Client: How does a nanobody hold on to a site where greasy side chains lie among lysines, glutamines and exposed backbone? It has to cover the hydrophobic parts without leaving polar groups stranded. The target is a ribonuclease P protein component from sulfur-oxidizing symbionts.

Target sequence: MIIKPFRRTQRLLTAADYQRVFKKPLRSVDSSFMVLARKNSGGCARLGLAIAKKQLKRAVDRNRVKRVIRESFRQQAELLQGYDFVVLARRDTQQHNNDKLTASLERHWRKLTQPASNQPDKTNTDHQRS

Starting nanobody: QLQLVESGGGLVQPGGSLRLSCEASGFTVDDYVMYWYRQAPGKQRELVAFILLNDFTMYADSVKGRFTISRDNAKNTVYLQMNSLRPEDTAIYYCAKSGGPYSSAGLYWGKGTPVTVSS

Consultant: We can compare variants, each made from the best design so far. All structures and changes in binding here are computational predictions rather than observations. Numbering runs sequentially along each chain, with no antibody scheme.

Client: What does F56E do in the binder's CDR2?

Consultant: It comes out far behind in the prediction. The binder's F56 lies against target Y18, L49 and A50, whereas the glutamate variant cannot be placed reliably on the target. Trading a hydrophobic ring for a charge probably suits this largely nonpolar patch poorly. F56 stays.

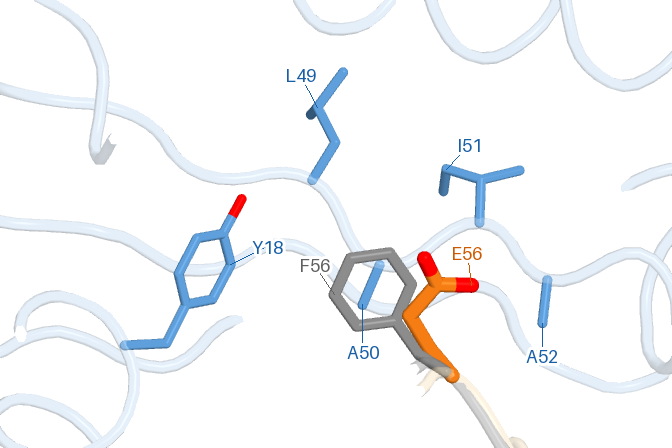
F56E with target Y18, L49, A50, I51 and A52, showing the old side chain in gray, the new one in orange and target residues in blue. Only one of the repeated predictions is pictured each time, with dashes for its possible hydrogen bonds; the discussion ignores those that don't recur across predictions.

Client: And V33I, in CDR1?

Consultant: That is expected to help. Valine makes no consistent contact, but isoleucine reaches the ring of target F22. One extra carbon seems to close a hydrophobic gap, and I33 is carried forward.

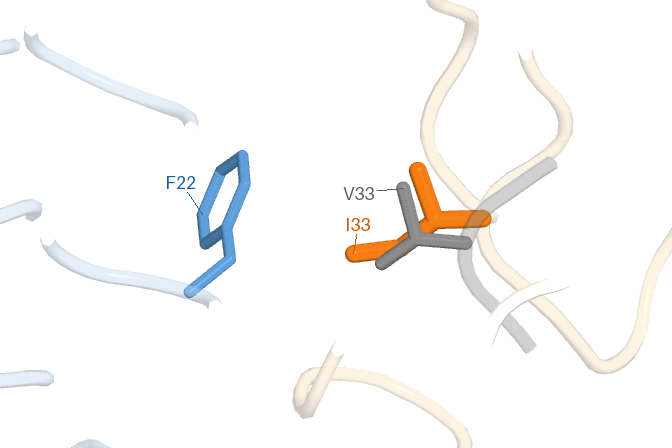
V33I beside target F22.

Client: How about L53E/M58T, both in CDR2?

Consultant: The pair scores level with the best design so far and is not kept. Binder position 53 hydrogen-bonds to target K54 through its backbone with either side chain. T58 loses methionine's contact with target T14, still touches A15 and Y18, and hydrogen-bonds to the A15 backbone. Binder F50, Y59 and K64 also gain contacts, with no net predicted benefit.

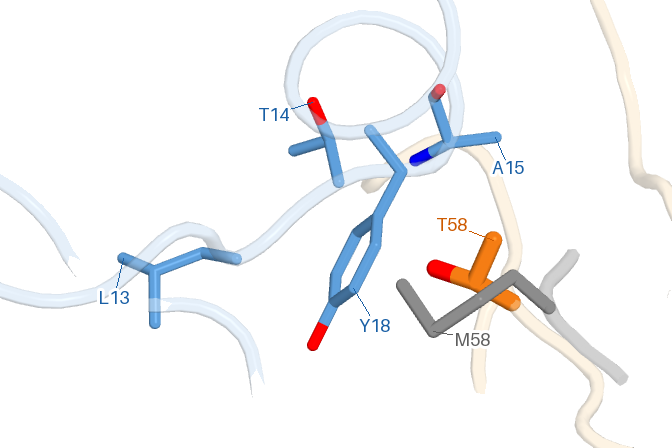
M58T with target L13, T14, A15 and Y18.

Client: What happens with L52Y in the same loop?

Consultant: The design is much less likely to bind, by the model, so L52 stays. Leucine rests on target F22, and tyrosine touches both F22 and L88. Other contacts appear too, but binder N54 loses its hydrogen bond to the target's A50 backbone, and binder L47 leaves target Q19. The larger ring may push the loop out of its preferred position.

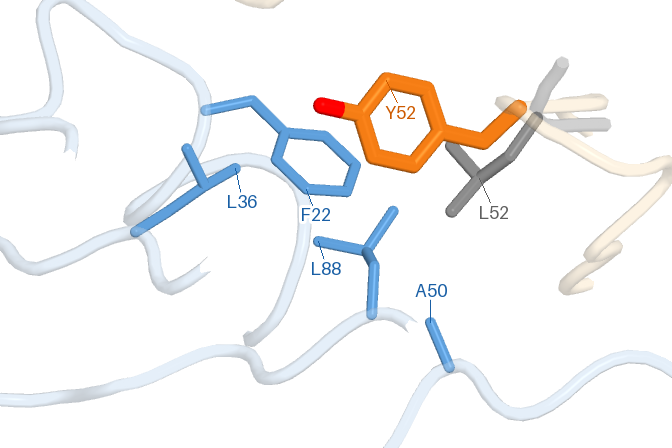
L52Y among target F22, L36, A50 and L88.

Client: And F56Y?

Consultant: The prediction is essentially unchanged, and F56 is retained. Tyrosine hydrogen-bonds to the backbone of target L49 and lies along A50, I51 and A52, giving up phenylalanine's contact with Y18. Either aromatic ring apparently fills this space adequately.

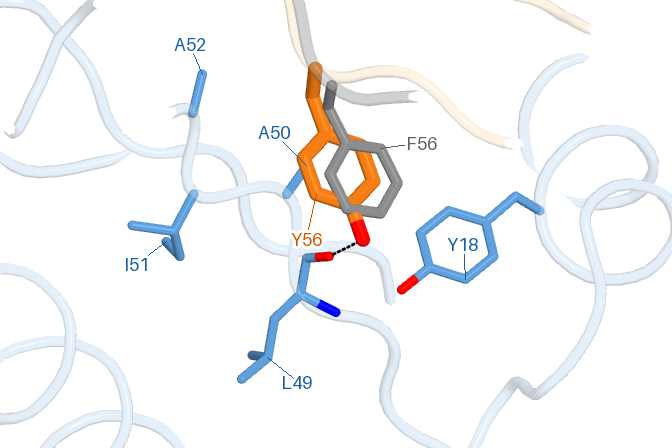
F56Y with target Y18 and L49 through A52.

Client: What about F56T?

Consultant: It scores far below the best design so far and is dropped. Threonine touches target A50 and hydrogen-bonds to its backbone, but no longer covers Y18 or L49. Taken with glutamate and tyrosine, this suggests that the position needs a broad aromatic surface, which a hydrogen bond does not replace.

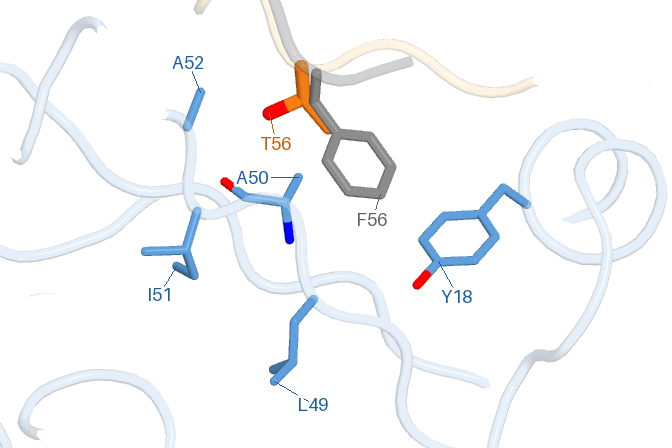
F56T with target Y18 and L49 through A52.

Client: Back in CDR1, how does I33Y fare?

Consultant: It comes out about even in the prediction, so I33 remains. Both side chains lean on target F22. The variant adds a salt bridge between binder D55 and target K54, to no clear advantage. Reaching F22 seems to be what matters at position 33, with further bulk adding little.

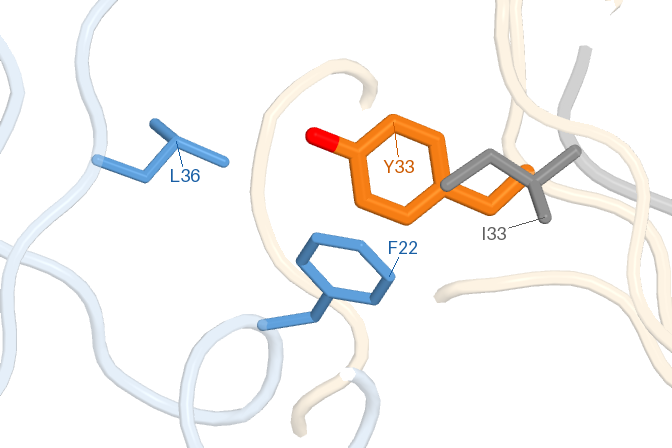
I33Y near target F22 and L36.

Client: What does F50V do in CDR2?

Consultant: It is expected to hurt badly, and F50 stays. The phenylalanine spans A15, Y18 and F22 along one face of a target helix, while valine holds no lasting contact. Binder F56 also loses target Y18, and binder M58 loses target T14. The ring therefore appears both to cover the helix and to help seat its neighbours.

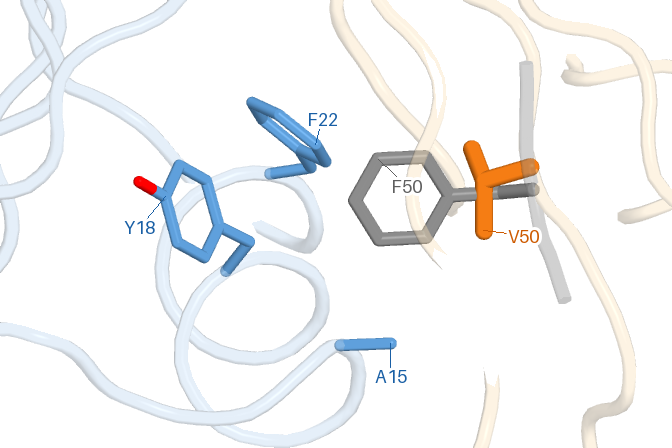
F50V with target A15, Y18 and F22.

Client: And Y35Q/L52V, across CDR1 and CDR2?

Consultant: Together they fall far behind in the prediction, and neither is kept. Q35 preserves tyrosine's hydrogen bond to target Q19 but loses the packing against it. V52 still touches target F22, with a shorter side chain. Thinner coverage of the helix is a plausible cause, though this trial cannot assign the loss to either substitution.

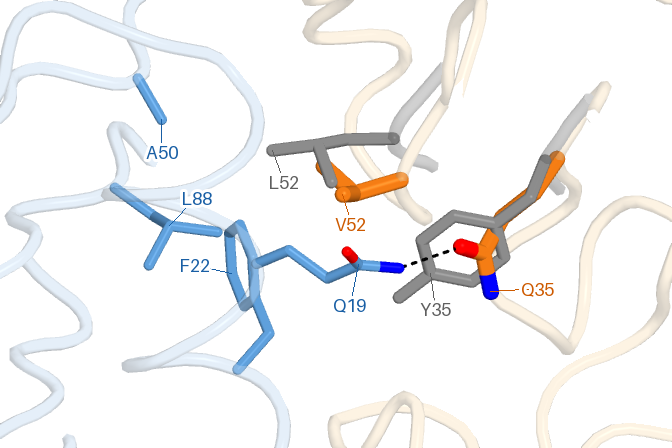
Y35Q/L52V with target Q19, F22, A50 and L88.

Client: How does S103N do in CDR3?

Consultant: It comes out ahead in the prediction and is carried forward. Serine only grazes target F22, K23 and P25. Asparagine hydrogen-bonds to the K24 backbone and rests against P25, while binder A105 gains contact with target K24. The longer amide probably reaches backbone that serine cannot, although binder Y37 and L47 lose their contacts with target Q19.

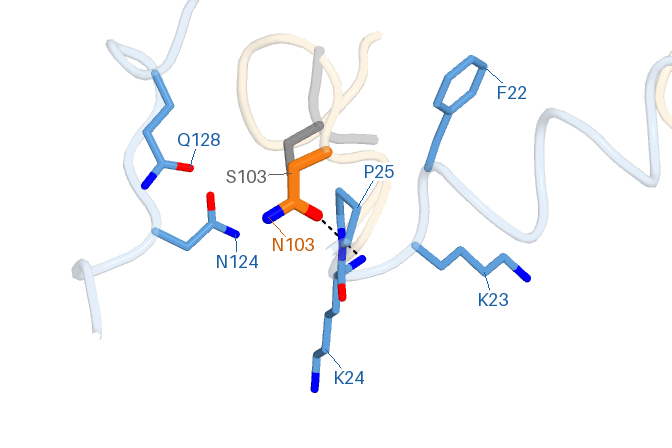
S103N alongside target F22, K23, K24 and P25.

Client: What about Y102L/L107T, also in CDR3?

Consultant: The model sees little difference, so the pair is left out. Leucine at 102 meets the same target residues as tyrosine, M34, L36 and L88, suggesting that this hydrophobic patch on the strands does not require a ring. Binder L107 only brushes target Q19, and threonine there has no regular partner.

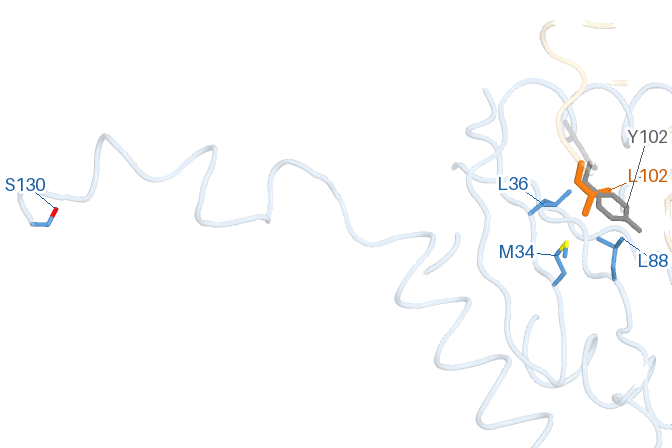
Y102L with target M34, L36 and L88.

Client: And M58A, in CDR2?

Consultant: It scores about the same as the best design so far, which keeps M58. Methionine covers target T14, A15 and Y18, while alanine reaches only A15. Elsewhere, binder N54 gains a hydrogen bond to target Q55, and binder N103 loses its hold on target K24 and P25. As the earlier threonine variant also suggests, a long side chain seems optional here.

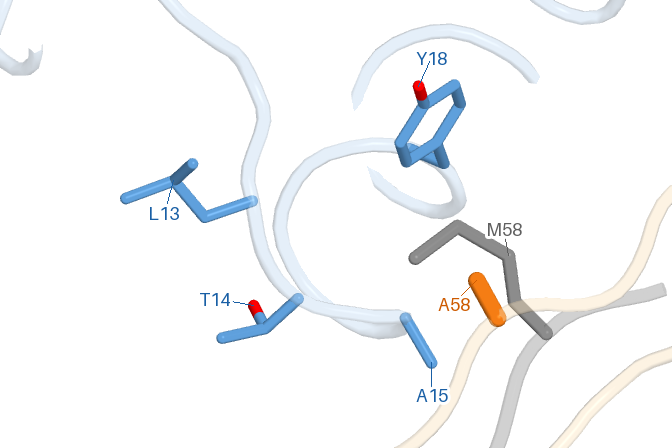
M58A with target L13, T14, A15 and Y18.

Client: What does D31E do in CDR1?

Consultant: It is expected neither to help nor to hurt, and D31 stays. Neither acid contacts the target consistently, which may be why the extra length matters little.

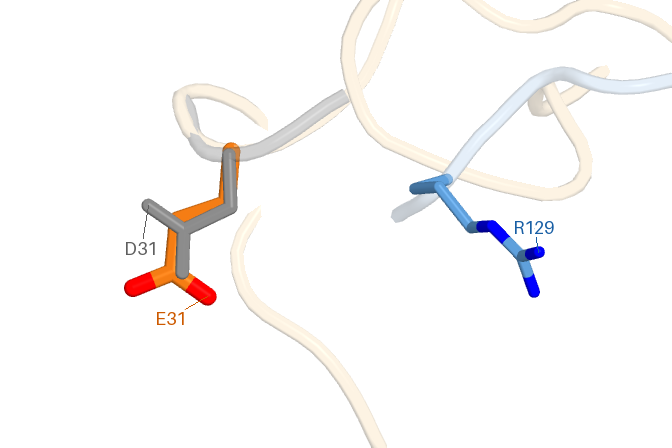
D31E with target R129.

Client: How about L53P/G99S, in CDR2 and CDR3?

Consultant: This variant is more likely to bind, by the model, and both substitutions are carried forward. P53 keeps the backbone hydrogen bond to target K54, and position 99 has no stable contact before or after. Binder D55 now lies against K54, and binder S104 gains a hydrogen bond to the target's F22 backbone, while binder N103 and A105 lose their contacts with target K24. Adding proline and replacing glycine can both stiffen loops, but the contacts do not settle the cause, and neither substitution can be credited alone.

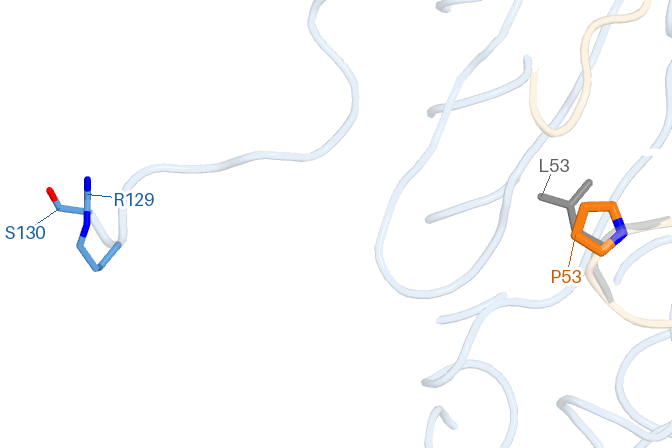
L53P with target R129 and S130.

Client: And Y59W, in CDR2?

Consultant: The prediction hardly moves, so Y59 remains. Either ring only skims target A15, and the larger one finds nothing more to cover.

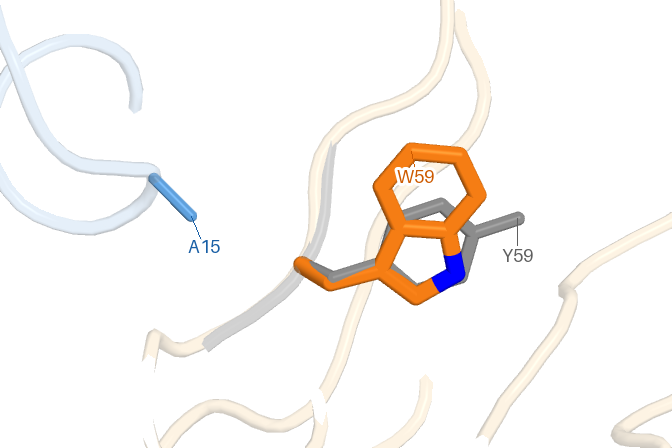
Y59W near target A15.

Client: What happens with D55E in that loop?

Consultant: It scores on a par with the best design so far and is not adopted. Both acids lie against target K54. Glutamate adds a salt bridge to it, but the backbone hydrogen bond from binder P53 to that lysine disappears, so the changes may offset each other.

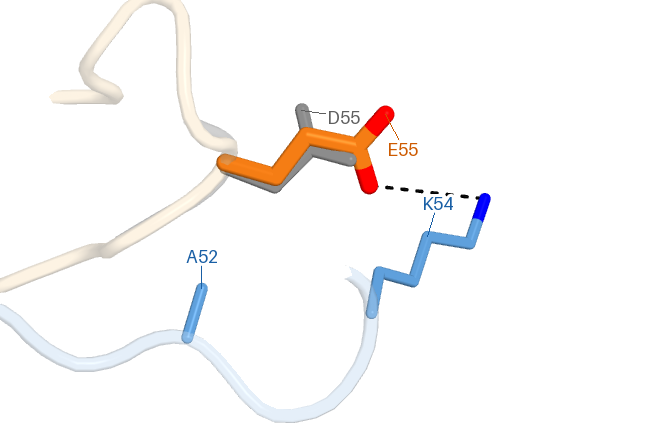
D55E with target A52 and K54.

Client: Which design ranks highest overall?

Consultant: The one carrying V33I/L53P/G99S/S103N. It comes out far ahead of the start in the prediction, and its interface is modelled with confidence.

Its sequence: QLQLVESGGGLVQPGGSLRLSCEASGFTVDDYIMYWYRQAPGKQRELVAFILPNDFTMYADSVKGRFTISRDNAKNTVYLQMNSLRPEDTAIYYCAKSSGPYNSAGLYWGKGTPVTVSS

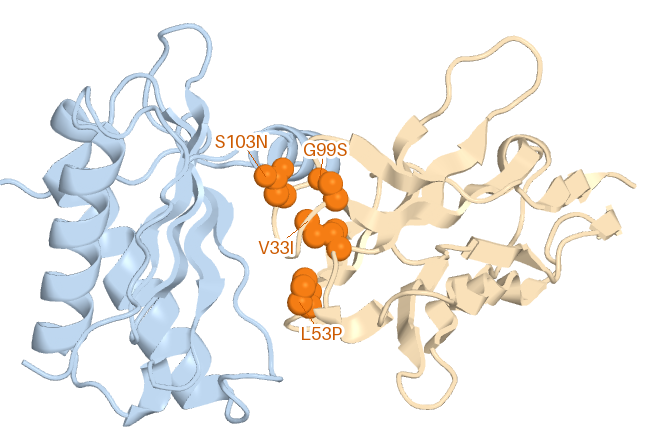
The whole final complex, with the target in pale blue, the binder in pale orange and side chains that differ from the start as orange spheres.

Client: So what does this target want from a binder?

Consultant: The predictions favor a closely fitted hydrophobic cover over the target's helix at A15, Y18 and F22 and the neighbouring L49 and A50. On the binder, that means phenylalanine at 50, phenylalanine or tyrosine at 56, leucine at 52, and a residue at 33 long enough to reach target F22. Binder Y35 is worth keeping against target Q19, though it is changed only in a pair. At binder position 102, tyrosine or leucine appears to cover target M34, L36 and L88.

Around that core, they favor asparagine at binder position 103, beside target P25, and P53 together with S99. Binder N54, S104 and A105 supply hydrogen bonds to the target's backbone, while binder positions 31, 55, 58 and 59 tolerate the replacements tried.

They weigh against a small or charged residue at binder position 56, shrinking F50, enlarging L52 to tyrosine, and trimming Y35 and L52 together. An added hydrogen bond or salt bridge does not reliably improve predicted binding, so preserving the fit of the core comes first.